# Mutating a nanobody against a bacterial STAS/SEC14 domain-containing protein

Target sequence: MAVTVIEGVDGKAIEVRMNGTLTHEDYQHFVPVIEKRIEQSGKIRLLVILDDFDGWTAGAMWDDIKFDVKHFSDIERLAIVGETKWESAMATFCRPFTTAAIKYFDHAELKAAEEWISEESD

Starting nanobody, numbered sequentially along the chain: QVQLQESGGGLVQAGGSLTLSCAVSGLIDSIIFLGWFRQAPGKEREFVAAISTLGDRTYYTDSVKGRFTISRDNAKNTVFLQMNSLKPEDTAVYYCAALDEDNPETTFPWGNFDYWGQGTQVTVSS

Modelled complex:
């Protein structure tokens, strides 16, 4: 299972690519990267790409909840890119834990997701 | 190690309400979700609702949103499912379930949970 974190061009957005089944170990790797950016920049924007994604182990679900509770208001925008079947599950799982603006995109809409996550705020 | 005992099922007319209860006991320290699943005759068991043990966050399958409410008591030893506006399609055996954080096989948020009650029948008549 692999999670890849890529810093965006402007230093405000972070790309997180998720492949296969997410585990506790995956969260141990990528959460510190996200938290460091939050410390440096305050609110951040996340682009999450679900590439051949199969879901979570229970440990990963627990780590995600702990992260979401801790950082409830630290995410400004969350773009989720993936197959339609994951949109409902991700919305259901993520929405109660964040104040972020959340948008869901199909893989064919990756460019639109990238544009939205990079847009200037009002 | 975790014991789950459902109660509150029964026969109710369409449009009616029922409250299911689940008493939870045993070694519960590593339980991260408590939830309800249901199984209608001839169908696979399906997810209904879940509540996290941190922050009491709730999750529902689309067909019950706005009608069902999952909750826990203050001691967090009992999980409830308040079912309103019941439909014949809600007829099923309802199971209380618990997810352990150490379960290595969950591949979707609401996959197979580790511990299950015996089930309680809910029948909704027209």

All structures and binding outcomes here are computed predictions, not laboratory measurements.

## F108L, W110G and N112D

In the binder's CDR3, F108 rests against target W86 and A89, W110 meets target M61 and F93, and N112 has no stable partner. Do F108L, W110G and N112D leave predicted binding intact?

No, they impair it, and the starting design remains the parent. The variant has no reliable pose, so contacts cannot explain the loss.

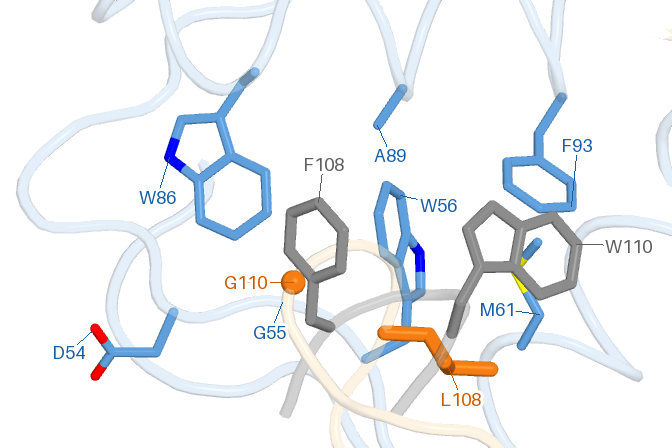
F108L and W110G near target M61, W86, A89 and F93, with old side chains gray, new ones orange and target residues blue. Throughout, dashed lines are the polar contacts of just the one model drawn; a bond that most other predictions lack is treated as absent in the text.

## S52Y, L99I and F108R

Binder S52, in CDR2, makes no lasting contact, while L99, in CDR3, lies against target A58 and M61. How is modelled binding affected by S52Y, L99I and F108R?

Negatively, and the parent stays. The placement is uncertain, though arginine may be ill suited to the nonpolar patch at target W86 and A89.

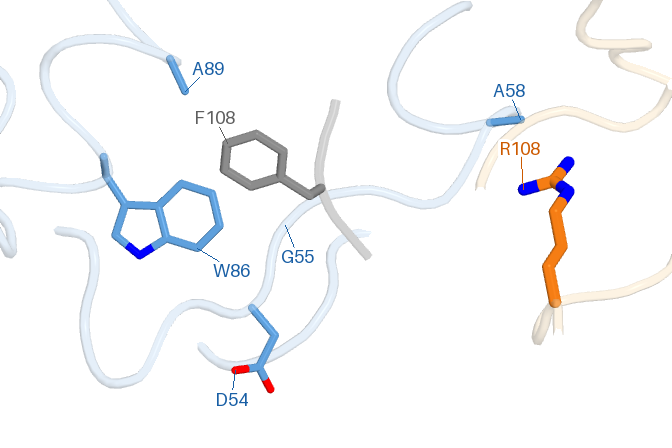
F108R near target W86 and A89, overlaid on the parent's pose.

## F33Y, F108M and P109L

Binder F33, in CDR1, contacts target M61 and I65, while P109 joins F108 against target W86. Could F33Y, F108M and P109L boost affinity?

No, they are predicted to reduce it. No dependable pose emerges, so the cause stays open.

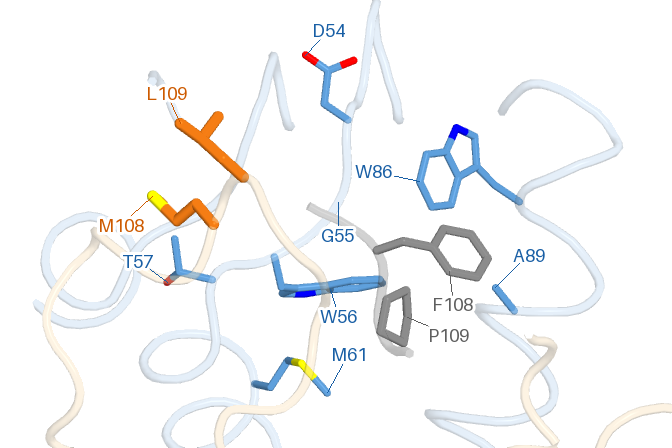
F108M and P109L near target M61, W86 and A89, overlaid on the parent's pose.

## I32V, L54F and R57H

Binder I32, in CDR1, touches target A58 and W62. In CDR2, L54 meets target W62 and I65, while R57 lies against target F97 and hydrogen-bonds to the backbone of target P96. Do I32V, L54F and R57H preserve modelled binding?

No, they weaken it, and the pose is unresolved. The shorter histidine might not reach arginine's partner, but any of the three could be responsible.

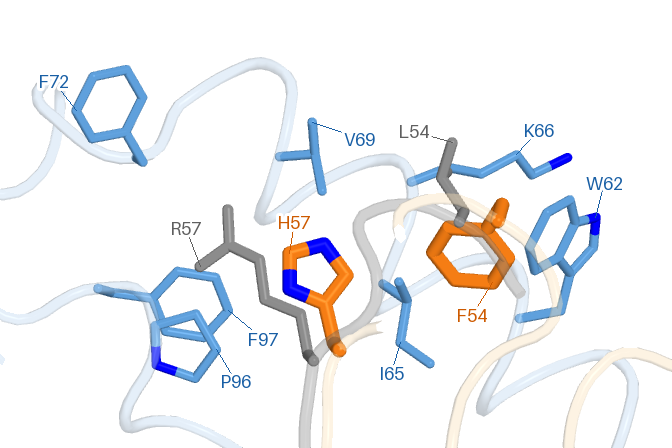
L54F and R57H near target W62, I65, P96 and F97.

## P104G, T107I and W110G

In CDR3, binder P104 grazes target T57, T107 forms a backbone hydrogen bond with target W56, and W110 meets target M61 and F93. What do P104G, T107I and W110G do to predicted binding?

They improve it, and this variant becomes the parent. The pose shifts: G104 hydrogen-bonds through its backbone to target T57, A58 and G59, I107 only skims the target, and G110 has no stable contact. Binder L54, R57 and Y59 gain packing, while L99, E101 and F108 give up some contacts.

Glycine is flexible and has the backbone NH that proline lacks, which may let the loop pair with the target's main chain.

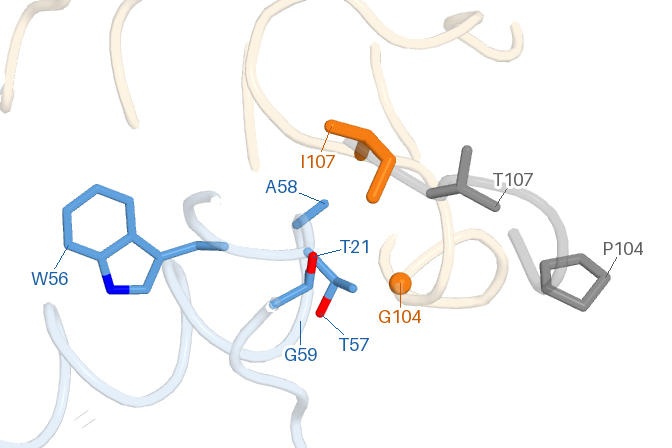
T107I and P104G near target T21 and W56 to G59, with the old binder overlaid on the new pose.

## I32R, S52A and E105D

Binder I32 now rests on target W62, while S52 brushes target I65 and E105, in CDR3, brushes target T57. Could I32R, S52A and E105D strengthen binding?

Yes, the predicted gain is large, and all three carry forward. Their contacts hardly change, though binder R57 gains contact with target D64. Arginine at 32 might favor the face of the target's tryptophan ring, but the contacts do not explain so large a gain.

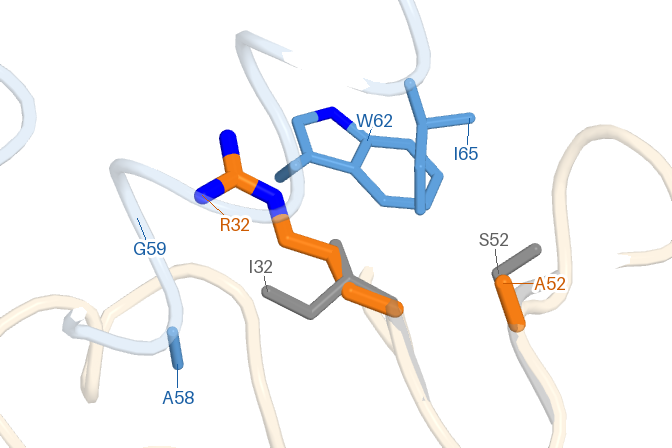
I32R and S52A near target W62 and I65.

## G55D, T106I and F108I

Binder G55, in CDR2, has no regular partner. T106 and F108 make backbone hydrogen bonds with target A58 and W56, respectively, and F108 also nestles against target A58 and M61. Does predicted binding survive G55D, T106I and F108I?

No, it falls sharply, and the parent stays. Without a trustworthy pose, one guess is that isoleucine's bulk close to the backbone disturbs the pairing.

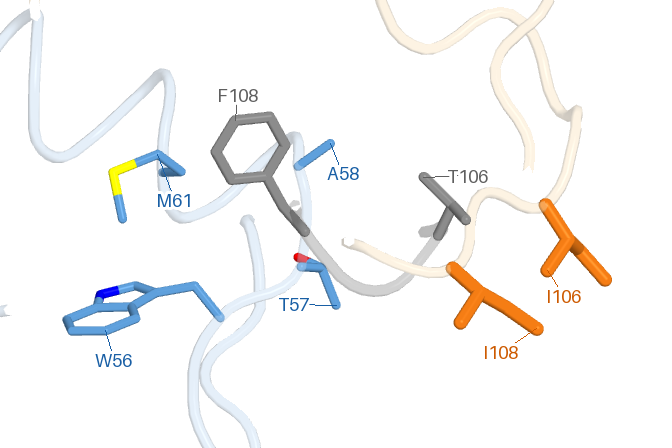
F108I and T106I near target W56, A58 and M61, overlaid on the parent's pose.

## F33N, A52S and R57E

Binder F33 sits against target M61, W62 and I65, and A52 grazes I65. Binder R57 forms salt bridges with target D64 and D68. How does modelled binding respond to F33N, A52S and R57E?

Very negatively, with no clear pose. Glutamate would put a negative charge beside the target's aspartates, and asparagine would strip away nonpolar packing. Either could be costly.

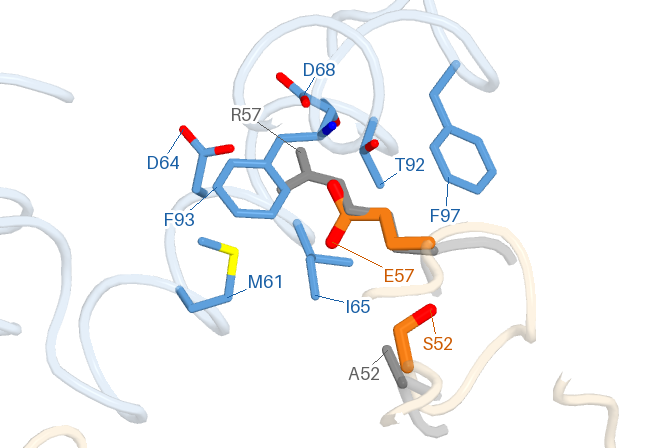
R57E and A52S near target D64, I65 and D68, overlaid on the parent's pose.

## L54P, N103D and F108G

Binder L54 leans on target W62, I65 and K66. In CDR3, N103 skims target A58, and F108 covers target A58 and M61. Could L54P, N103D and F108G raise affinity?

No, a large drop is predicted, and the placement is unreliable. Glycine removes the ring altogether and proline constrains CDR2, so both packing and loop shape may suffer.

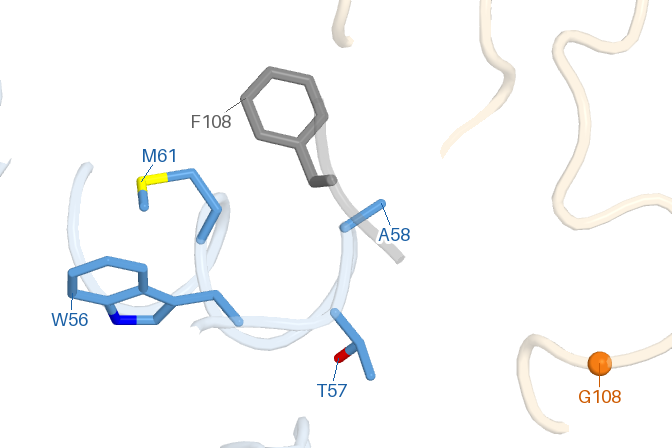
F108G near target W56, A58 and M61, overlaid on the parent's pose.

## F33V, G104S and F108L

Both binder phenylalanines touch target M61, and G104 bonds with target T57 to G59. Do F33V, G104S and F108L leave computed binding intact?

No, they impair it severely, leaving no credible pose. Shrinking both rings may leave the target's nonpolar helix face poorly covered.

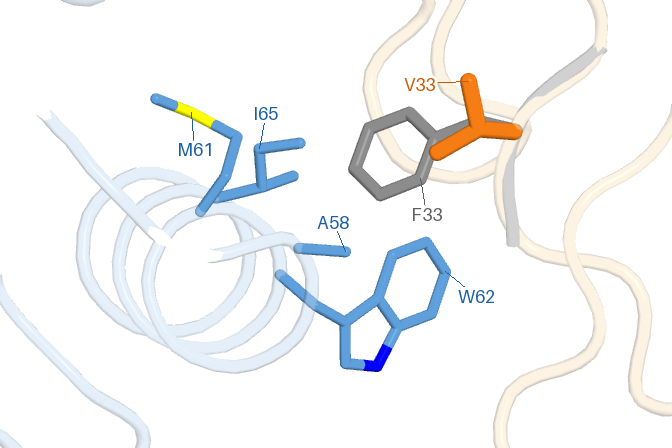
F33V near target M61, W62 and I65, overlaid on the parent's pose.

## R32E, R57S and Y59K

Binder R32 lies on target W62, R57 pairs with target D64 and D68, and Y59, in CDR2, meets target M61 and F93. How is predicted binding affected by R32E, R57S and Y59K?

It is much weaker, and the pose is uncertain. Serine cannot form the salt bridges, and lysine brings charge to a nonpolar patch, both plausible contributors.

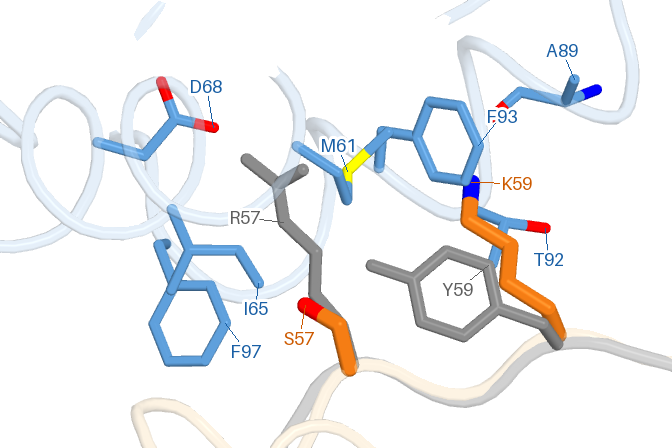
R57S and Y59K near target M61, D68 and F93, overlaid on the parent's pose.

## D56W, Y59F and F113W

In CDR2, binder D56 grazes target F97, and Y59 contacts target M61 and F93. Binder F113, in CDR3, has no stable partner. Could D56W, Y59F and F113W boost affinity?

Yes, they are predicted to, making this the new parent. Binder F59 keeps the same partners, W56 brushes target V69, W113 still has no steady contact, and R57 gains packing against target M61. Dropping tyrosine's hydroxyl may suit the nonpolar patch, though its effect is not isolated.

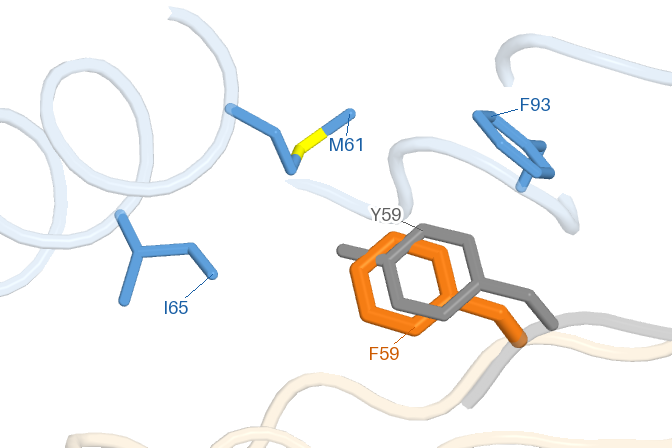
Y59F near target M61, I65 and F93.

## T53H, G55L and T106A

In CDR2, binder T53 and G55 lightly touch target W62 and V69, respectively. In CDR3, T106 pairs with the backbone of target A58. Do T53H, G55L and T106A preserve predicted binding?

No, it drops steeply, and the parent stays. A106 keeps the backbone bond and H53 remains a glancing contact. L55 now rests on target W62 and I65, while binder L54 loses both, along with target K66. The new leucine may be displacing a better-placed neighbor.

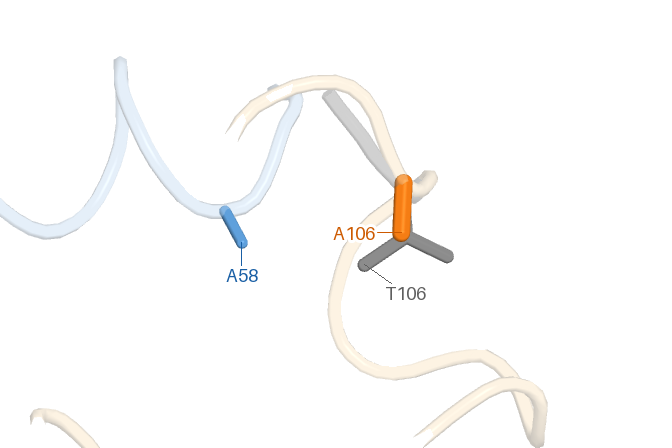
T106A beside target A58.

## R32I, F59Y and I107Y

Binder R32 touches target W62, F59 meets target M61 and F93, and I107 skims target T21, W56 and T57. What happens to modelled binding with R32I, F59Y and I107Y?

It weakens. I32 and Y59 keep the same partners, and Y107 adds packing against target T21 and a hydrogen bond to the backbone of target D54. However, binder F33 loses target W62, L54 trades target K66 for V69, and R57 loses target M61. Gains at the edge may not repay looser central packing.

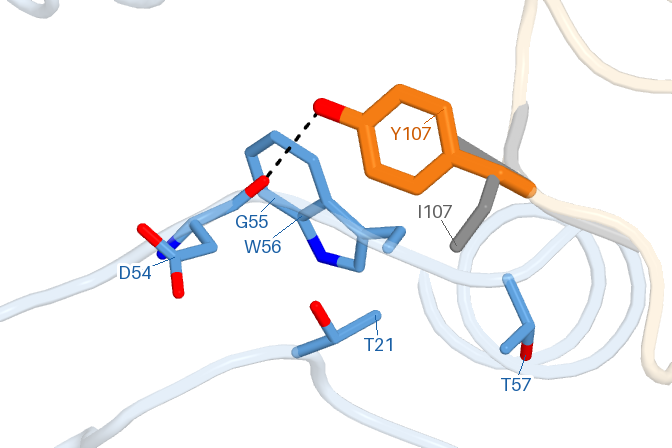
I107Y near target T21, D54 and W56.

## T53S, G104D and F108L

Binder T53 grazes target W62, G104 bonds with target T57 to G59, and F108 contacts target W56, A58 and M61. Could T53S, G104D and F108L tighten binding?

No, they are expected to loosen it. The contacts all persist, and D104 even adds packing against target G59, so the cause is unclear. Leucine may fill the space less well than phenylalanine.

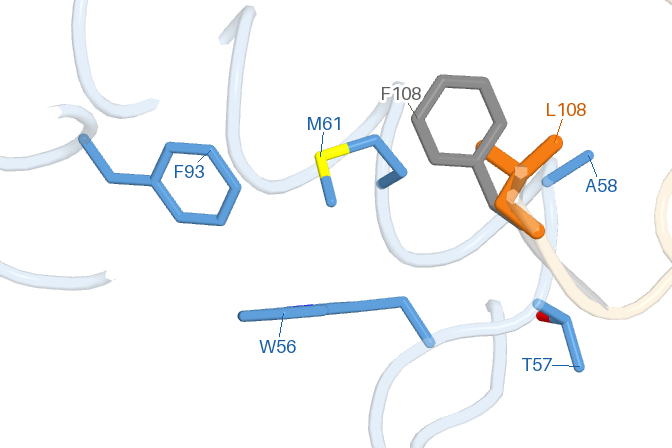
F108L near target W56, A58 and M61.

## W56Y, R57I and F59Y

Binder W56 brushes target V69, R57 bridges to target D64 and D68, and F59 rests on target M61 and F93. Do W56Y, R57I and F59Y leave predicted binding intact?

No, they impair it greatly. Y56 has no stable contact, and Y59 keeps its partners. I57 lies against target I65 and P96 but cannot form salt bridges, probably the main cost.

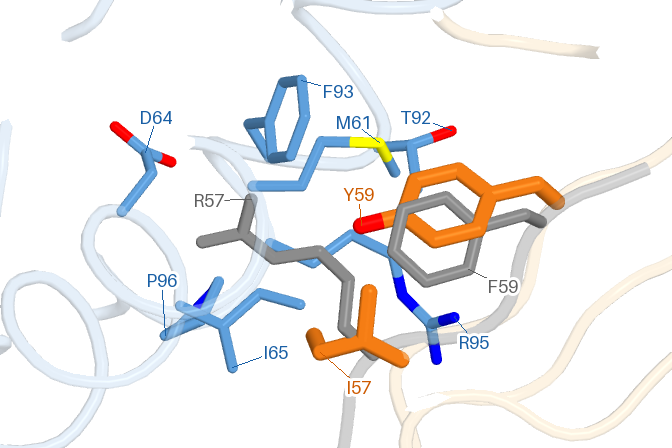
R57I and F59Y near target M61, D64, I65, F93 and P96.

## What this target wants

The best design carries I32R, S52A, D56W, Y59F, P104G, E105D, T107I, W110G and F113W. It is predicted to bind far better than the start, with a confidently modelled interface.

Its sequence is: QVQLQESGGGLVQAGGSLTLSCAVSGLIDSIRFLGWFRQAPGKEREFVAAIATLGWRTFYTDSVKGRFTISRDNAKNTVFLQMNSLKPEDTAVYYCAALDEDNGDTIFPGGNWDYWGQGTQVTVSS

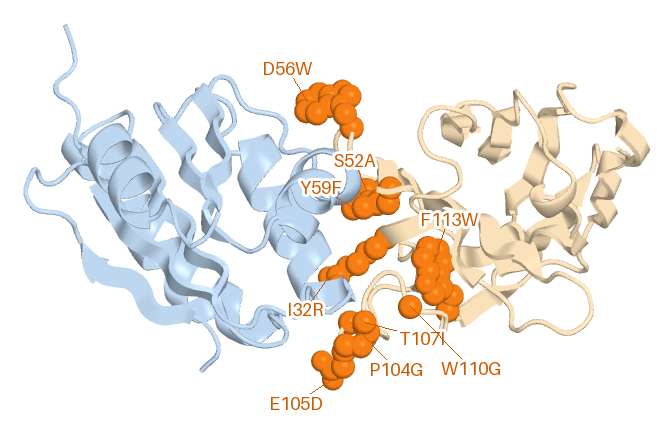
The whole final complex, with the target pale blue, the binder pale orange and side chains that differ from the start as orange spheres.

The predictions favor nonpolar cover for target A58, M61, W62, I65 and F93, supplied by phenylalanines at binder 33, 59 and 108 and leucines at 54 and 99. They also favor arginine at binder 32 against target W62, and at 57 to pair with target D64 and D68. CDR3 follows target W56 to G59 through backbone hydrogen bonds from 104, 106 and 108, with glycine preferred at 104. Framework K65 adds a hydrogen bond to target S88.

The predictions discourage removing the positive charge at binder 57, shrinking the rings at 33 and 108, or crowding L54 with a bulky residue at 55. Because mutations always came in groups, each of these preferences is an inference.